Target, a LysR family transcriptional regulator from Pseudomonadota (possibly one domain of it): MKPGESATETVLVDRERTIGFMGEAGRVYSTPSMVSDVEYACLRLIQKHLPEGQSSVGGHVAVDHLAPTPLGARVRISVTVTAVDGRRVTLDARVHDAIELVGSGTHVRHVVDIARQIRRIEDKSRRLAEGDV

Starting design, a nanobody (VHH) numbered sequentially along its chain: QVQLVESGGGSVQPGESLRLSCQASGRTSSLNGMAWYRQAPGKQRELVARIAKGNRPTYGDSAWGRFTISRDNTRNTVYLQMTSLNVEDTAVYYCNGDNFYPGSLLPGTEYWGRGTQVTVSS

All structures and binding effects below are model predictions, and experiments might show otherwise.

## Trial 1

The predicted affinity of the Phe100Trp/Pro107Ile variant, set against the starting design, comes out far behind. Both positions lie in the binder's CDR3. Phe100 rests on target Leu43 and Gln47 and hydrogen-bonds through its backbone to Tyr40, while Pro107 sits against target Val57, Ile114, Gln117 and Ile118. The variant cannot be placed reliably. Added bulk or loss of proline's rigidity could be responsible, and the starting design remains the current lead.

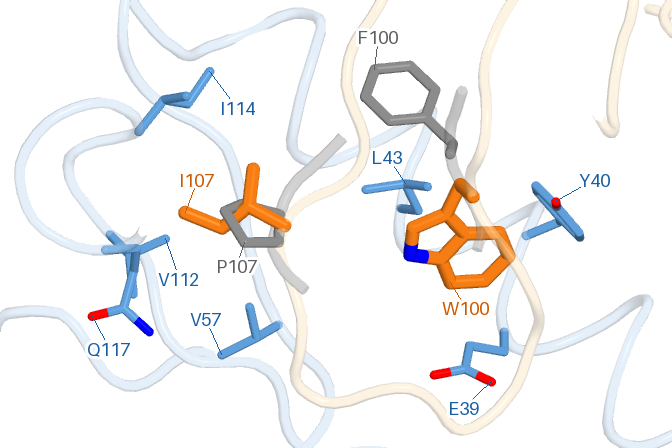
Pro107Ile and Phe100Trp near target Tyr40, Leu43, Val57 and Ile114, with old side chains gray, new ones orange and target residues blue. The close-ups each come from a single predicted structure, whose polar contacts are dashed; only those that persist from model to model count as bonds in the text.

## Trial 2

Grafting Tyr59Gln and Pro107Asn onto the current lead is predicted to loosen its grip greatly. In CDR2, Tyr59 forms a backbone-to-backbone hydrogen bond with Thr10 in a target strand. Glutamine could in principle keep that bond, whereas polar asparagine seems ill suited to Pro107's largely hydrophobic surroundings. No dependable binding geometry emerges to test either idea.

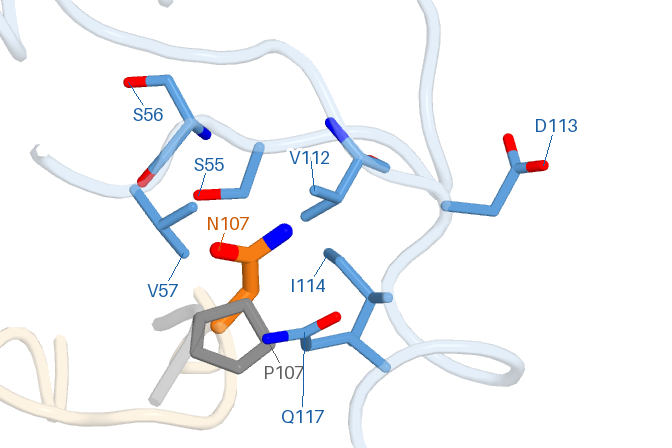
Pro107Asn laid onto the earlier design's pose, near target Val57, Ile114 and Gln117.

## Trial 3

Variant Arg50Tyr/Pro107Ser shows a large predicted loss in affinity. Arg50, in CDR2, leans on target Tyr40 but lies near the like-charged target Arg44. Tyrosine would remove that repulsion, yet the complex is too uncertain to interpret. All three variants lacking Pro107 fare badly, suggesting that its rigid, nonpolar ring matters, although each carries a second edit.

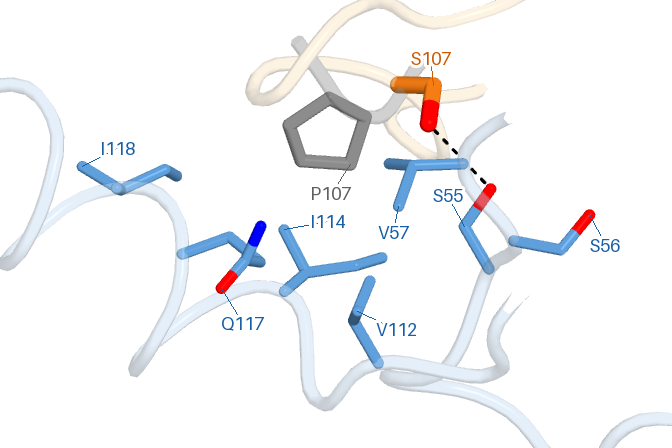
Pro107Ser near target Val57, Val112, Ile114 and Gln117.

## Trial 4

The Leu106Met mutant is expected to bind more avidly than the current lead. Leu106, in CDR3, only grazes target Val57, Ile118 and Ile121, whereas methionine settles against Ile121. Its longer, unbranched side chain probably reaches this hydrophobic helix face more easily. Although neighboring Pro107 loses its contact with Ile118, the edit is carried forward.

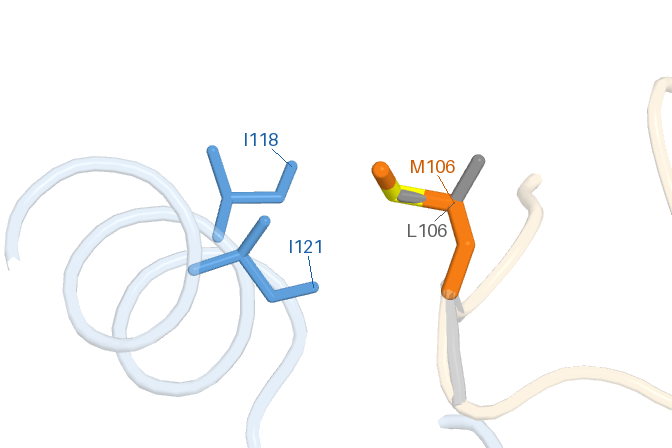
Leu106Met beside target Ile118 and Ile121.

## Trial 5

Modelling Arg50Ile with Pro102Arg gives severely impaired binding. Pro102, in CDR3, nestles against target Glu39, Tyr40 and Leu43, with a backbone hydrogen bond to Arg109. Arginine might pair with Glu39, but it also brings a long, positive side chain toward Arg109. Ile50 meanwhile replaces another partner of Tyr40. With no reliable placement of the variant, the two effects cannot be separated.

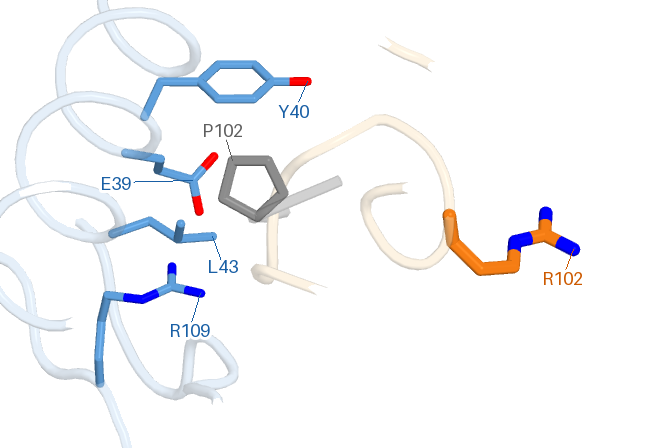
Pro102Arg laid onto the earlier design's pose, near target Glu39, Tyr40, Leu43 and Arg109.

## Trial 6

The modelled interface of Pro57Val/Phe100Ile is likely far better than that of the current lead. In CDR2, binder Val57 keeps proline's backbone hydrogen bond to target Arg17 and adds one to Asp14, plausibly helped by the backbone NH that proline lacks. Ile100 preserves the Tyr40 bond and Leu43 contact but gives up Gln47.

Elsewhere, binder Gln44 gains a hydrogen bond to the backbone of target Lys48, and binder Arg56 meets Asp14. Binder Asp61 loses its packing against target Thr8 and its salt bridge to Arg76. Both edits are carried forward, with their separate shares unresolved.

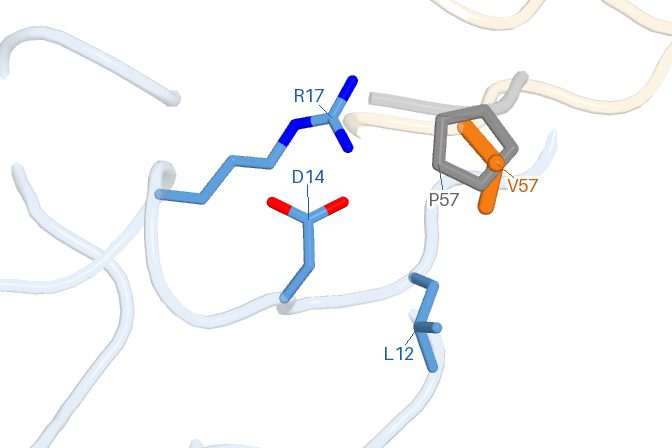
Pro57Val beside target Leu12, Asp14 and Arg17.

## Trial 7

The computed affinity of the Pro102Leu variant falls far behind that of the current lead. Leucine still touches target Glu39 and Tyr40 and reaches Ser36, but the Leu43 contact and the backbone hydrogen bond to Arg109 disappear. This single edit suggests that hydrophobicity is not enough here, and that proline's compact ring holds the loop where both interactions can form.

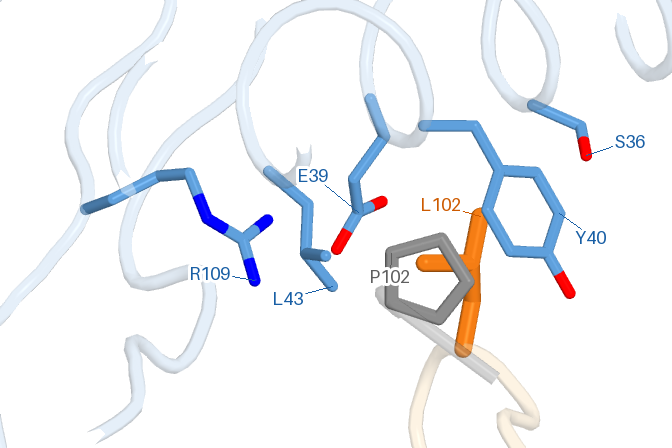
Pro102Leu among target Ser36, Glu39, Tyr40, Leu43 and Arg109.

## Trial 8

Introducing Ile100Ala and Pro102Leu is predicted to weaken the current lead's hold sharply. Both original residues cover target Leu43, which alanine may be too short to reach, and the variant finds no credible fit. Because Pro102Leu is already very costly alone, little can be concluded about Ala100.

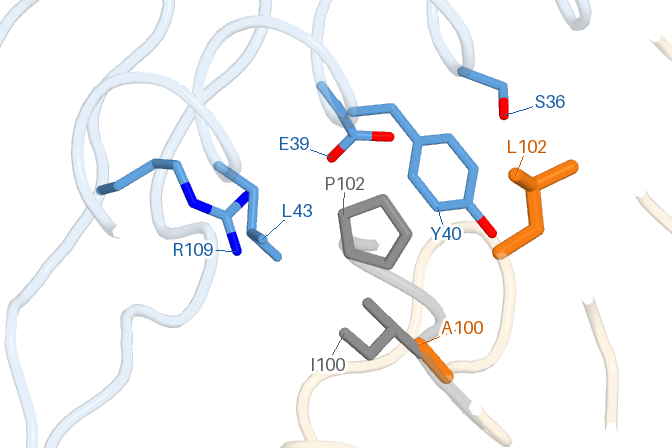
Pro102Leu and Ile100Ala laid onto the earlier design's pose, near target Glu39, Tyr40, Leu43 and Arg109.

## Trial 9

Variant Arg56Gly/Leu105Gly yields a predicted gain in affinity. Arg56, in CDR2, lies against target Asp14, Glu16 and Arg17, close to the positive charge of the last. Glycine trades these contacts for a backbone hydrogen bond to Glu16, perhaps by allowing a closer approach.

In CDR3, Gly105 gives up leucine's contact with target Val57 but keeps the backbone bond to Gln117. Binder Met106 now also rests on Gln117, and binder Gln44 on Lys48. The pair is carried forward, with neither edit isolated.

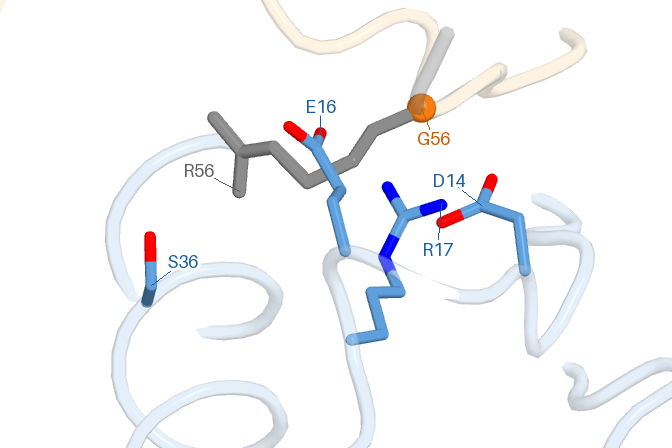
Arg56Gly near target Asp14, Glu16 and Arg17.

## Trial 10

The Met106Trp/Gly108Ile mutant is expected to bind far less avidly than the current lead. Met106 fits along target Gln117, Ile118 and Ile121, while Gly108, also in CDR3, merely brushes Ile114. Two bulkier residues flanking Pro107 may crowd the helix or reshape the loop, but the modelled complex is too doubtful to say.

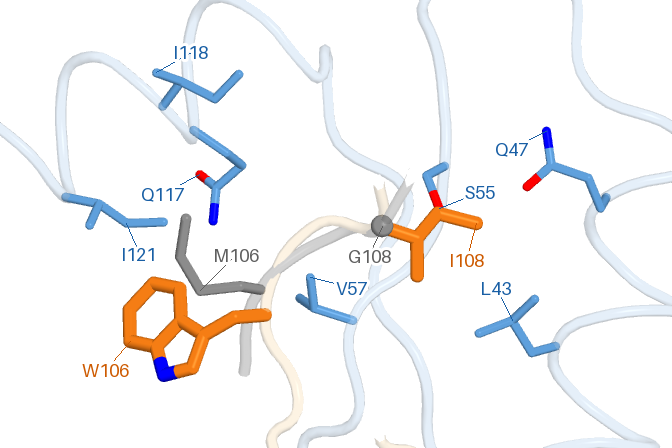
Met106Trp and Gly108Ile near target Ser55, Val57, Gln117, Ile118 and Ile121.

## Trial 11

The prediction for Gly54Pro with Thr58Asn is greatly impaired binding. In CDR2, Gly54 has only marginal contact with target Glu16, whereas Thr58 lies on Glu9 and Val11 and hydrogen-bonds to Arg17. Proline would restrict the backbone, and asparagine lacks threonine's methyl group and preference for strands. Either could matter, and no trustworthy structure distinguishes them.

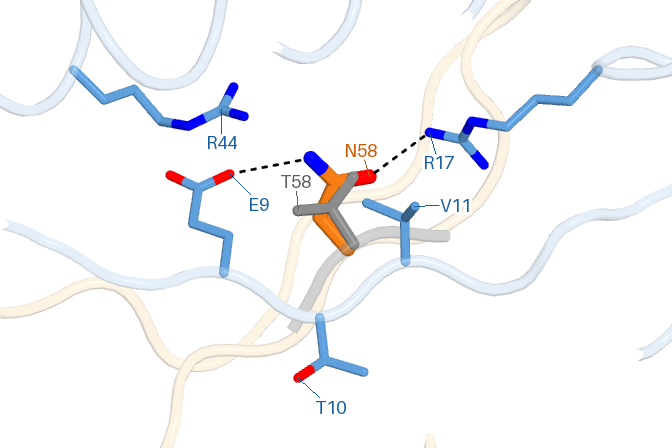
Thr58Asn near target Glu9, Thr10, Val11 and Arg17.

## Trial 12

The computed interface of Gly56Arg/Gly105Pro is likely worse than that of the current lead. Arg56 recovers its contacts with target Asp14, Glu16 and Arg17 at the expense of the backbone hydrogen bond to Glu16. Pro105 retains the bond to Gln117. The visible change thus points to position 56, though a cost from stiffening CDR3 cannot be excluded.

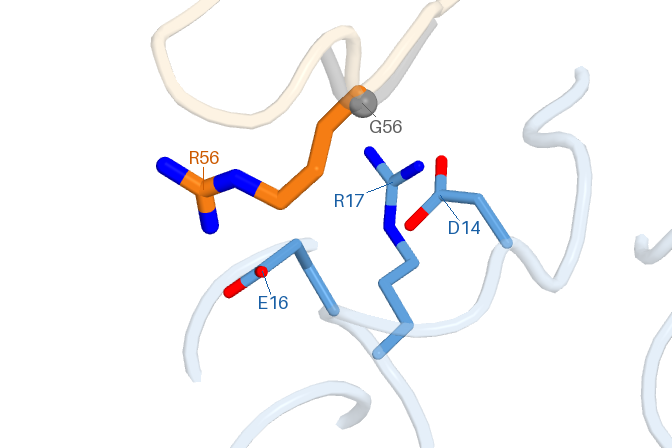
Gly56Arg beside target Asp14, Glu16 and Arg17.

## Trial 13

In predicted affinity, the Gly56Leu/Ile100Val variant trails the current lead. Val100 keeps isoleucine's interactions with target Tyr40 and Leu43. Leu56 lies against Glu16 and Arg17 but, like arginine, lacks the backbone bond to Glu16. Since leucine is uncharged, any penalty at this position may reflect bulk more than charge repulsion.

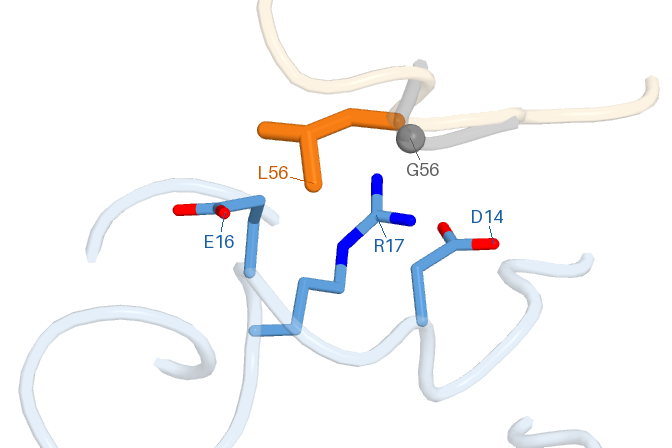
Gly56Leu beside target Asp14, Glu16 and Arg17.

## Trial 14

Placing Gly56Ile alone on the current lead is predicted to loosen its grip drastically. No reliable binding geometry remains, so the fate of glycine's bond to target Glu16 cannot be read. Together with the arginine and leucine variants, this suggests that the position has little room for a side chain, with branching next to the backbone perhaps especially awkward.

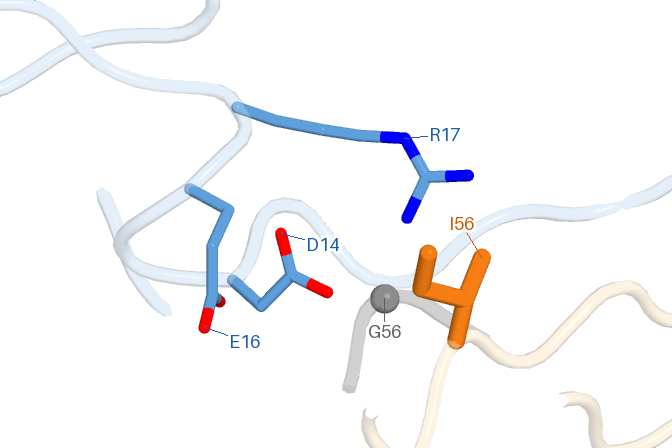
Gly56Ile near target Asp14, Glu16 and Arg17.

## Trial 15

Variant Pro102Arg/Met106Leu registers a large predicted loss in affinity and cannot be positioned with any certainty. It replaces the proline that contacts target Glu39, Tyr40, Leu43 and Arg109, along with the methionine that reaches Ile121. Leu106 was compatible with a well-defined complex in the starting design, so Arg102 is the likelier cause.

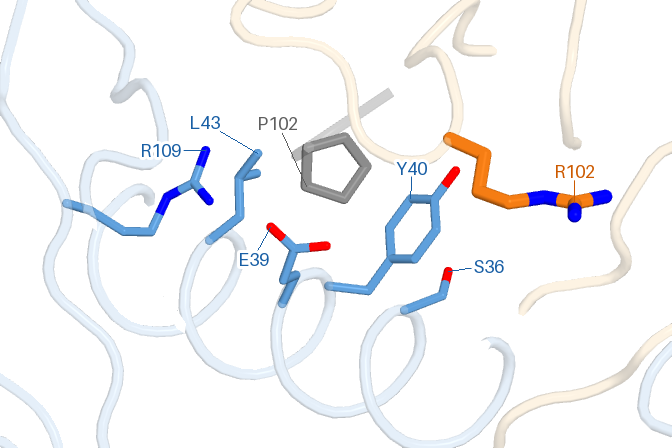
Pro102Arg laid onto the earlier design's pose, near target Glu39, Tyr40, Leu43 and Arg109.

## Trial 16

The Ile100Phe mutant is expected to bind less avidly than the current lead. Phenylalanine keeps the Tyr40 bond and Leu43 contact and regains target Gln47, while binder Pro107 picks up target Val57. However, Asn32 in the binder's CDR1 loses its hydrogen bond to Tyr40, and framework Gln44 loses both its hydrogen bond and its packing with target Lys48. The larger ring may shift the whole binder, which suggests that Ile100 contributed to the gain in trial 6.

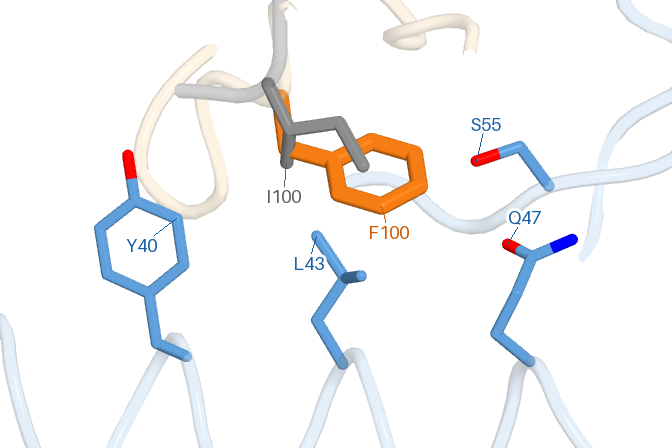
Ile100Phe near target Tyr40, Leu43, Gln47 and Ser55.

## Final design and target preferences

The best design comes from trial 9 and carries Arg56Gly, Pro57Val, Phe100Ile, Leu105Gly and Leu106Met. Its interface is modelled with confidence, and its predicted binding is far better than that of the starting design.

Final sequence: QVQLVESGGGSVQPGESLRLSCQASGRTSSLNGMAWYRQAPGKQRELVARIAKGNGVTYGDSAWGRFTISRDNTRNTVYLQMTSLNVEDTAVYYCNGDNIYPGSGMPGTEYWGRGTQVTVSS

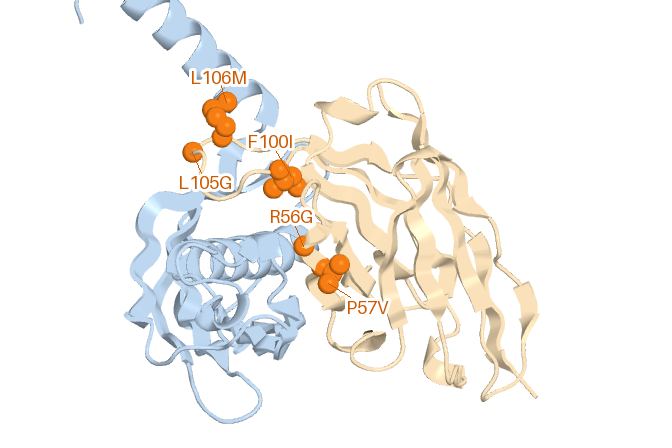
The final complex, with the target pale blue, the binder pale orange and side chains that differ from the start as orange spheres.

Along the target's N-terminal strand and the residues just beyond, the predictions favor close backbone contact. Binder Val57, Tyr59 and Asp61 pair with the backbone of target Leu12, Thr10 and Thr8, supported by packing from binder Thr58 and Trp64. Position 56 does best as glycine, bonded to target Glu16.

On the helix bearing target Tyr40 and Leu43, they favor a medium aliphatic residue at binder position 100 and proline at 102, with Asn32 bonded to Tyr40 and Gln44 to Lys48. On the helix running from target Ile114 to Ile121, they favor flexible, hydrophobic Met106 and probably Pro107, while position 105 can bond to Gln117 without a side chain.

The predictions argue against bulk at 56, an aromatic ring at 100 and replacement of Pro102. Replacing Arg50 or Pro107, altering Gly54 and Thr58, and enlarging 106 and 108 also look unfavorable, although that evidence comes only from paired edits.